Engineer: The binder covers a surface made mostly of β-strands on adenylosuccinate synthase from Methylobacteriaceae.

The target sequence is: MKTHAIPLFLALSLATGHVLAHGEAPQAVHGGLVQEAQEMWLELVVKGTEVTVYVLDEARKPVPASQIVGTATVLVGGKSYKVDLSPTGANSVQGTLPVAATSQIVATVSLKIGGKAATARFTNKA

The starting binder is: MTAIERIDRLEDEFHRSLDAVNKGEPPSTPMGEAAAPSSGEEARLVIFDRHMALVNRVPREDAAQ

Analyst: Its first and third helices lie against those strands, where small polar residues mix with hydrophobic ones, lysines and an arginine. Every structure and binding effect here is computed, with nothing measured. Each round is compared with the reference, the best design so far.

Engineer: What about L18->M? The binder's L18, in helix 1, rests against the target's S80.

Analyst: It scores below the reference, and no reliable bound arrangement emerges. Methionine is also hydrophobic, but its flexible chain may fit less well than branched leucine.

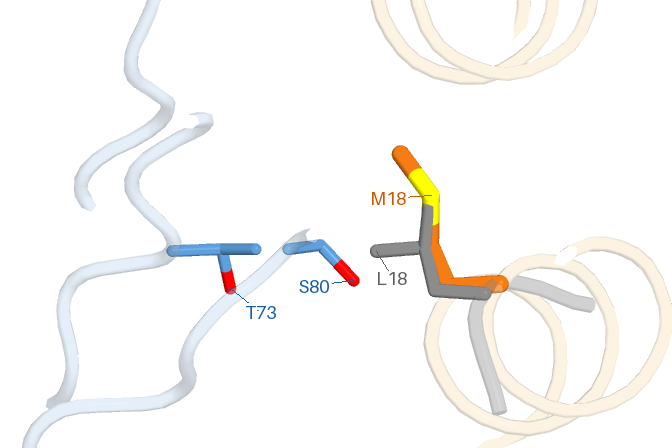
L18->M near target T73 and S80, with the old side chain gray, the new one orange and target residues blue. Here and below, any dashes link polar atoms that lie close in one sampled model; the text counts only contacts that most of the models share.

Engineer: And L18->S, putting a small hydroxyl side chain beside target S80?

Analyst: Computed binding goes down, and the binder's placement is again uncertain. Serine may give up too much nonpolar surface.

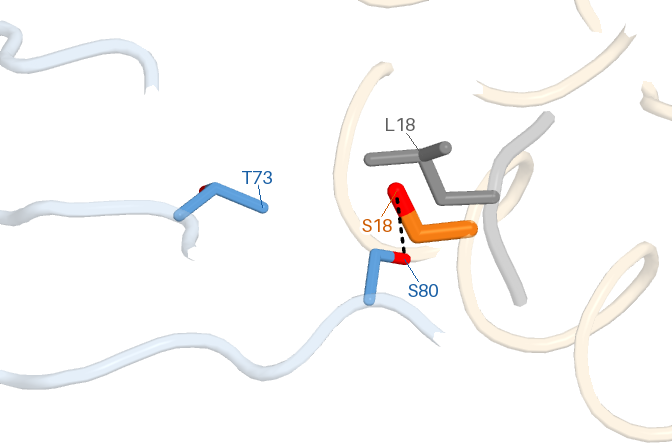
L18->S with target T73 and S80.

Engineer: How does A64->S fare? That alanine ends helix 3 and has no lasting target contact.

Analyst: The score is essentially unchanged. Serine makes no lasting contact either, so alanine stays.

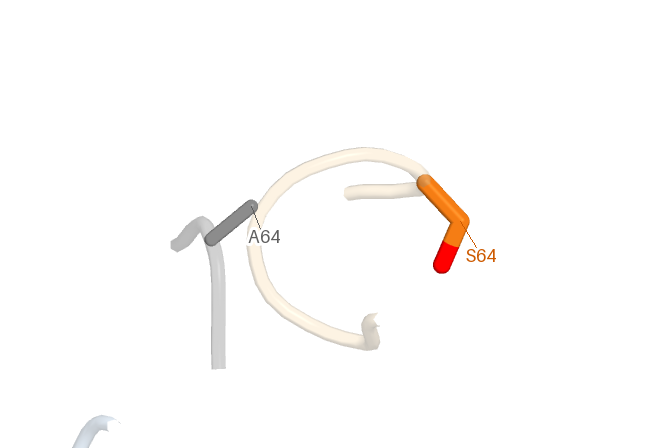
A64->S, with the old binder overlaid on the new pose and no target residue close enough to draw.

Engineer: What if L18->T replaces the leucine against target S80?

Analyst: The predicted effect is negative, with no dependable pose. Threonine is branched, but shorter and more polar, so it probably cannot replace leucine's packing.

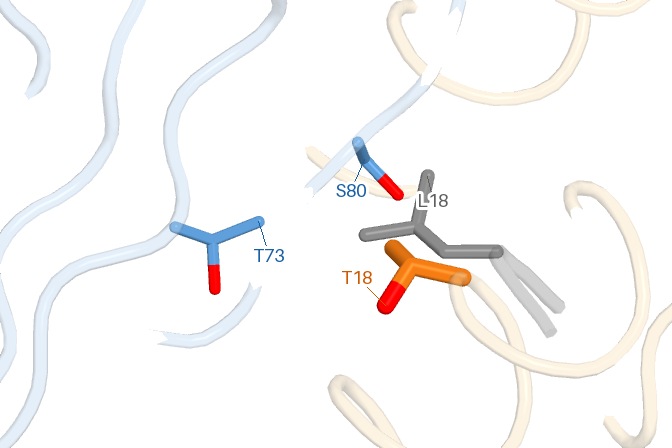
L18->T with target T73 and S80.

Engineer: In helix 3, F48 lies against target T73, V106 and A107. What does F48->V do?

Analyst: It is predicted to boost binding and becomes the reference. Valine touches target R121 instead, while binder L45 loses target L75. Shedding contacts does not explain a gain, though removing a bulky ring might let the helix settle more comfortably.

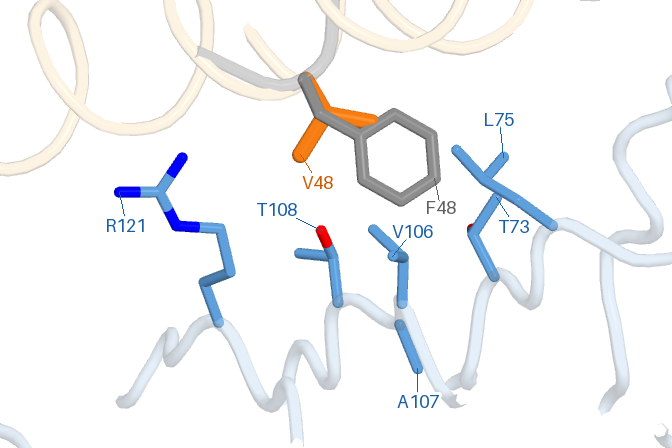
F48->V with target T73, L75, V106, A107, T108 and R121.

Engineer: Farther along that helix, P59 has no persistent partner. What about P59->E?

Analyst: Computed binding goes up, so the mutation is kept. Glutamate reaches Q38 in a target loop, although binder R44 stops packing against target G78. The new contact may help, as may removing a proline, which tends to disrupt helices.

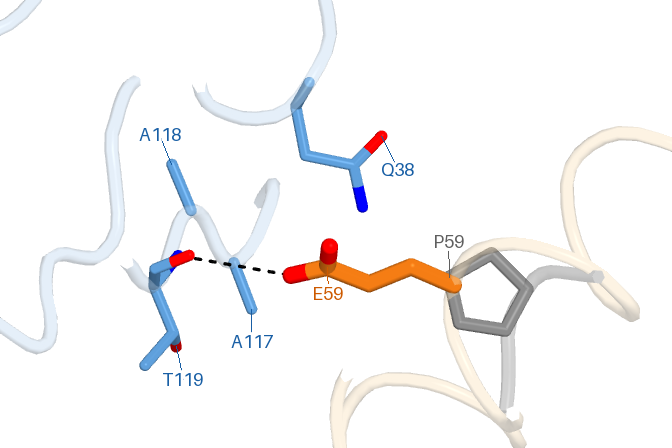
P59->E with target Q38, A117, A118 and T119.

Engineer: Take D8->W + F14->Y in helix 1. D8 forms a salt bridge with target K112, and F14 touches target T73.

Analyst: The pair scores far below the reference and yields no trustworthy pose. Tryptophan cannot form that salt bridge, and tyrosine adds a hydroxyl that may be hard to accommodate. Either or both could be responsible.

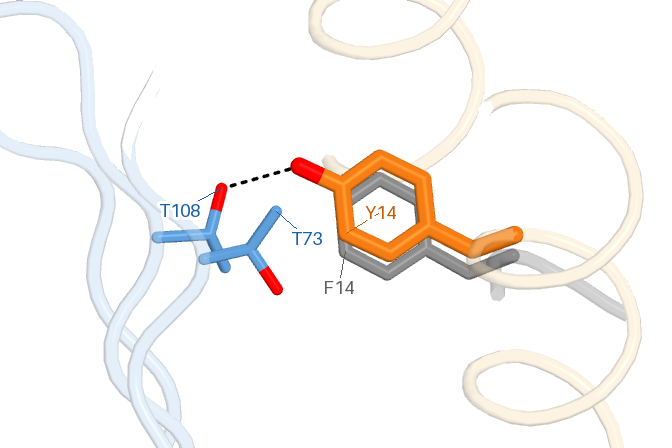
F14->Y with target T73 and T108.

Engineer: And H15->E + V55->T? H15 leans on target K82, and V55 on target T119.

Analyst: Together they are predicted to diminish binding sharply. Yet E15 forms a salt bridge with K82, and T55 still meets T119. Binder I4 also gains target K112, and E59 hydrogen-bonds to T119. These contacts leave the drop unexplained, though burying more polar groups could cost more than their new bonds repay.

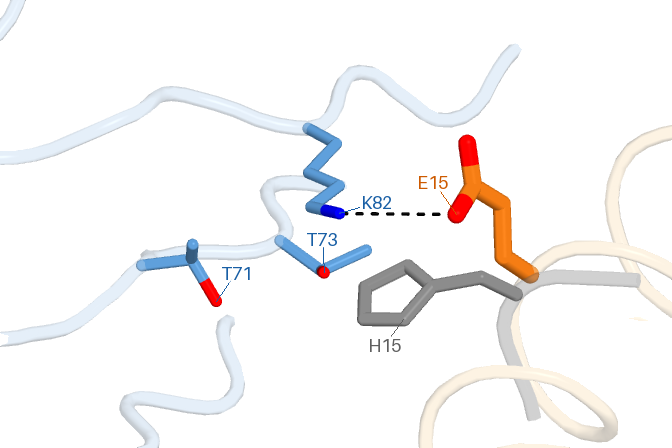
H15->E with target T71, T73 and K82.

Engineer: What does L18->H do, placing a ring where leucine meets target S80?

Analyst: It is far inferior by the score, and the pose is unresolved. A rigid, polar ring probably matches this spot poorly.

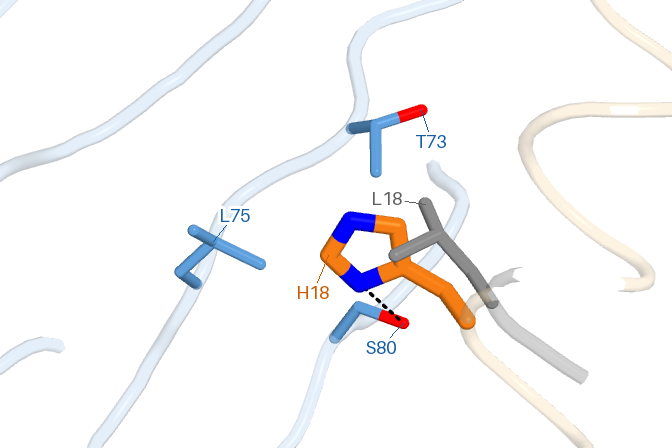
L18->H with target T73, L75 and S80.

Engineer: Consider I4->V + E11->L in helix 1. I4 contacts target K116 and A117, while E11 hydrogen-bonds to target S110.

Analyst: The predicted effect is positive, and both enter the reference. V4 only grazes target K112, G115, K116 and A117, while L11 lies against S110. Binder F14 gains target T108, and E59 hydrogen-bonds to target Q38. Leucine may cover this strand at less cost than a partly buried charge, but neither mutation can be credited alone.

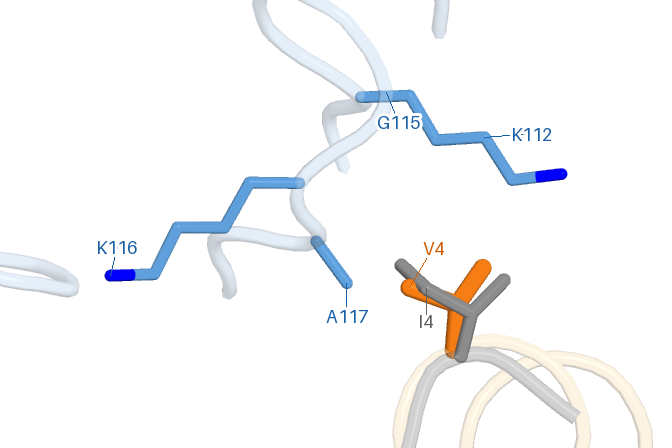
I4->V with target K112, G115, K116 and A117.

Engineer: In helix 3, R44 touches target L75 and K79 and hydrogen-bonds to the backbone of G78. How about R44->Y?

Analyst: It scores above the reference and takes its place. Tyrosine nestles against target L75, S80 and V106, hydrogen-bonding to the backbones of T73 and T108 and to the T108 side chain. Its ring likely suits the hydrophobic patch while its hydroxyl finds polar partners.

The neighbours adjust too. Binder V4 gains target K112, E41 gains L75, and L18 shifts from S80 to T73. Binder F14 loses its contact with T73, and H15 its hydrogen bond there.

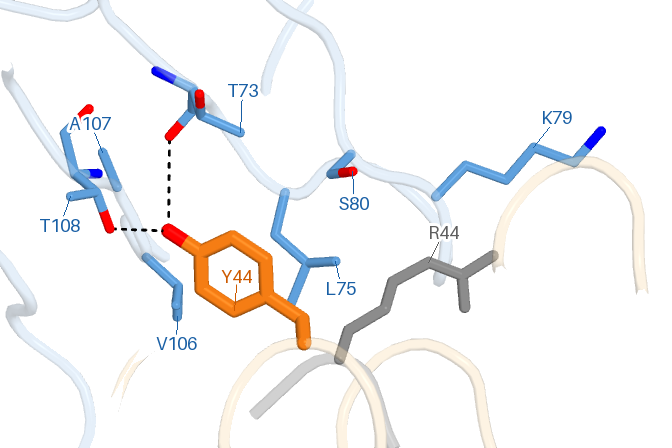
R44->Y with target T73, L75, K79, S80, V106, A107 and T108.

Engineer: With L18 now against target T73, what happens with L18->G?

Analyst: Computed binding goes down steeply. Glycine only brushes target S80, and binder Y44 loses its hydrogen bonds to target T108. Binder F14, M52 and V55 pick up target T73, A120 and T119 respectively, evidently without compensating. Glycine may both leave a gap and loosen the helix.

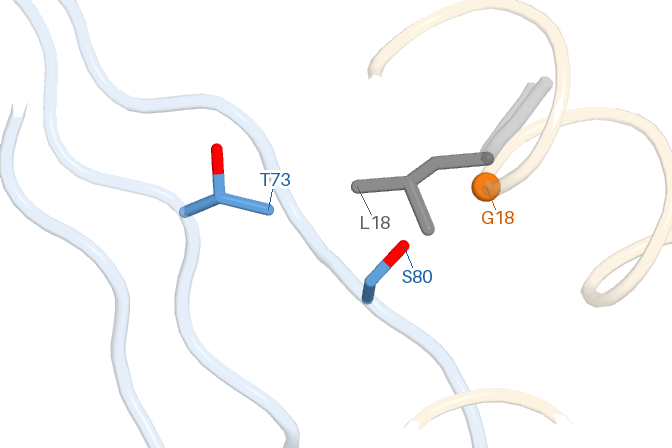
L18->G with target T73 and S80.

Engineer: The binder's S38 sits in a loop, with no regular target contact. What about S38->Y?

Analyst: This design is superior by the score and becomes the reference. Tyrosine has no regular target contact either, so the interface offers no explanation.

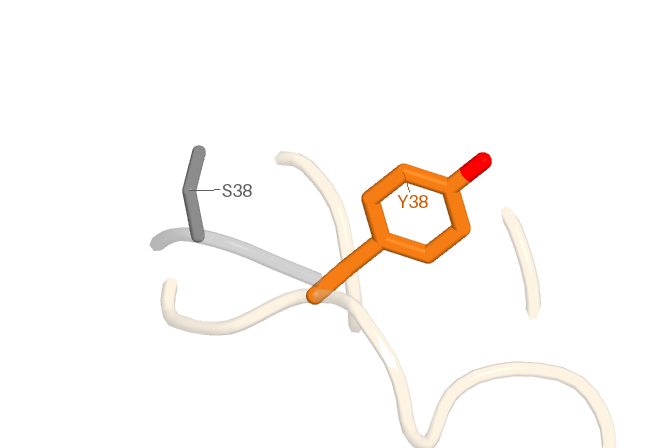
S38->Y, with the old binder overlaid on the new pose and no target residue close enough to draw.

Engineer: And V4->S + L18->E? V4 rests on target K112, while L18 now lightly touches target T73 and S80.

Analyst: The predicted effect is strongly negative. S4 hydrogen-bonds to K112, and E18 meets T73 and hydrogen-bonds to S80. Binder M52 gains target A120, while H15 loses T71. The other substitutions at 18 make glutamate a suspect, but serine may share the blame.

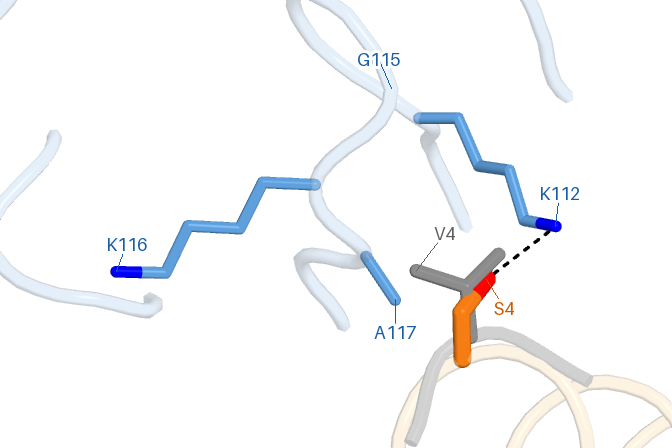
V4->S with target K112, G115, K116 and A117.

Engineer: E59 lies against target Q38 and hydrogen-bonds to it. What does E59->A do?

Analyst: It is predicted to diminish binding greatly. Alanine scarcely reaches Q38, and binder H15 loses target T71, although Y44 regains a bond to the T73 backbone. Since alanine favors helices, glutamate's earlier benefit probably involves its polar reach, beyond simply replacing proline.

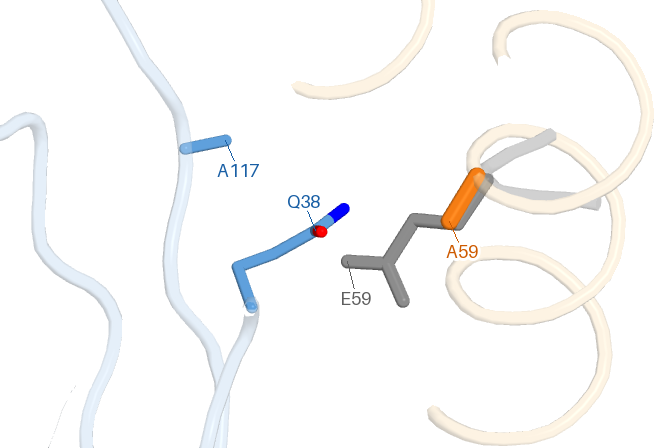
E59->A with target Q38 and A117.

Engineer: H51, in helix 3, just skims target S110 and T119. How does H51->F compare?

Analyst: It scores about level with the reference, so histidine stays. Phenylalanine presses against target T108 and T119, and binder V4 gains K116, but the added contact brings no clear predicted benefit.

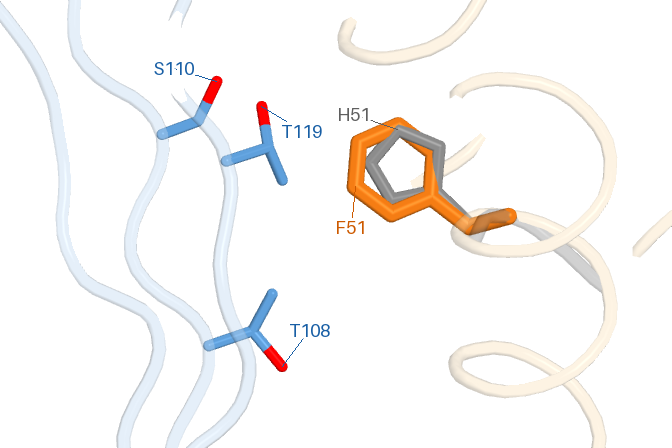
H51->F with target T108, S110 and T119.

Engineer: Which design comes out best overall?

Analyst: The one carrying I4->V + E11->L + S38->Y + R44->Y + F48->V + P59->E. It scores far above the start, with a confidently predicted interface.

Its sequence is: MTAVERIDRLLDEFHRSLDAVNKGEPPSTPMGEAAAPYSGEEAYLVIVDRHMALVNRVEREDAAQ

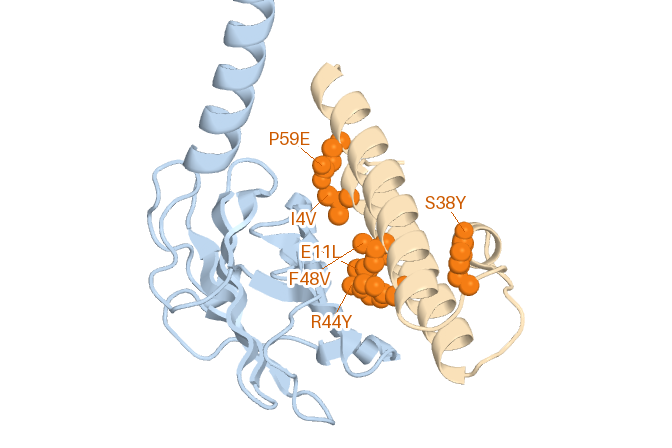
The whole final complex, with the target pale blue, the binder pale orange and side chains that differ from the start as orange spheres.

Engineer: So what does this target want from a binder?

Analyst: On helix 3, the predictions favor tyrosine at 44, covering target L75 and V106 and hydrogen-bonding to T108. They prefer valine to phenylalanine at 48, and glutamate at 59, reaching target Q38. On helix 1, they favor leucine at 18 and, as a pair, valine at 4 and leucine at 11. Tyrosine at 38 is favored for reasons that remain unclear.

The modelled interface also holds salt bridges from binder D8, E41 and D49 to target K112, K125 and R121 respectively. Binder I7, F14, H15 and M52 supply packing, and N22 hydrogen-bonds to target S80, though none of these is varied alone.

The predictions argue against replacing L18, even with methionine, and against proline or alanine at 59. They also discourage trading hydrophobic side chains for polar ones merely to add hydrogen bonds, since designs here can gain such bonds and still score far lower.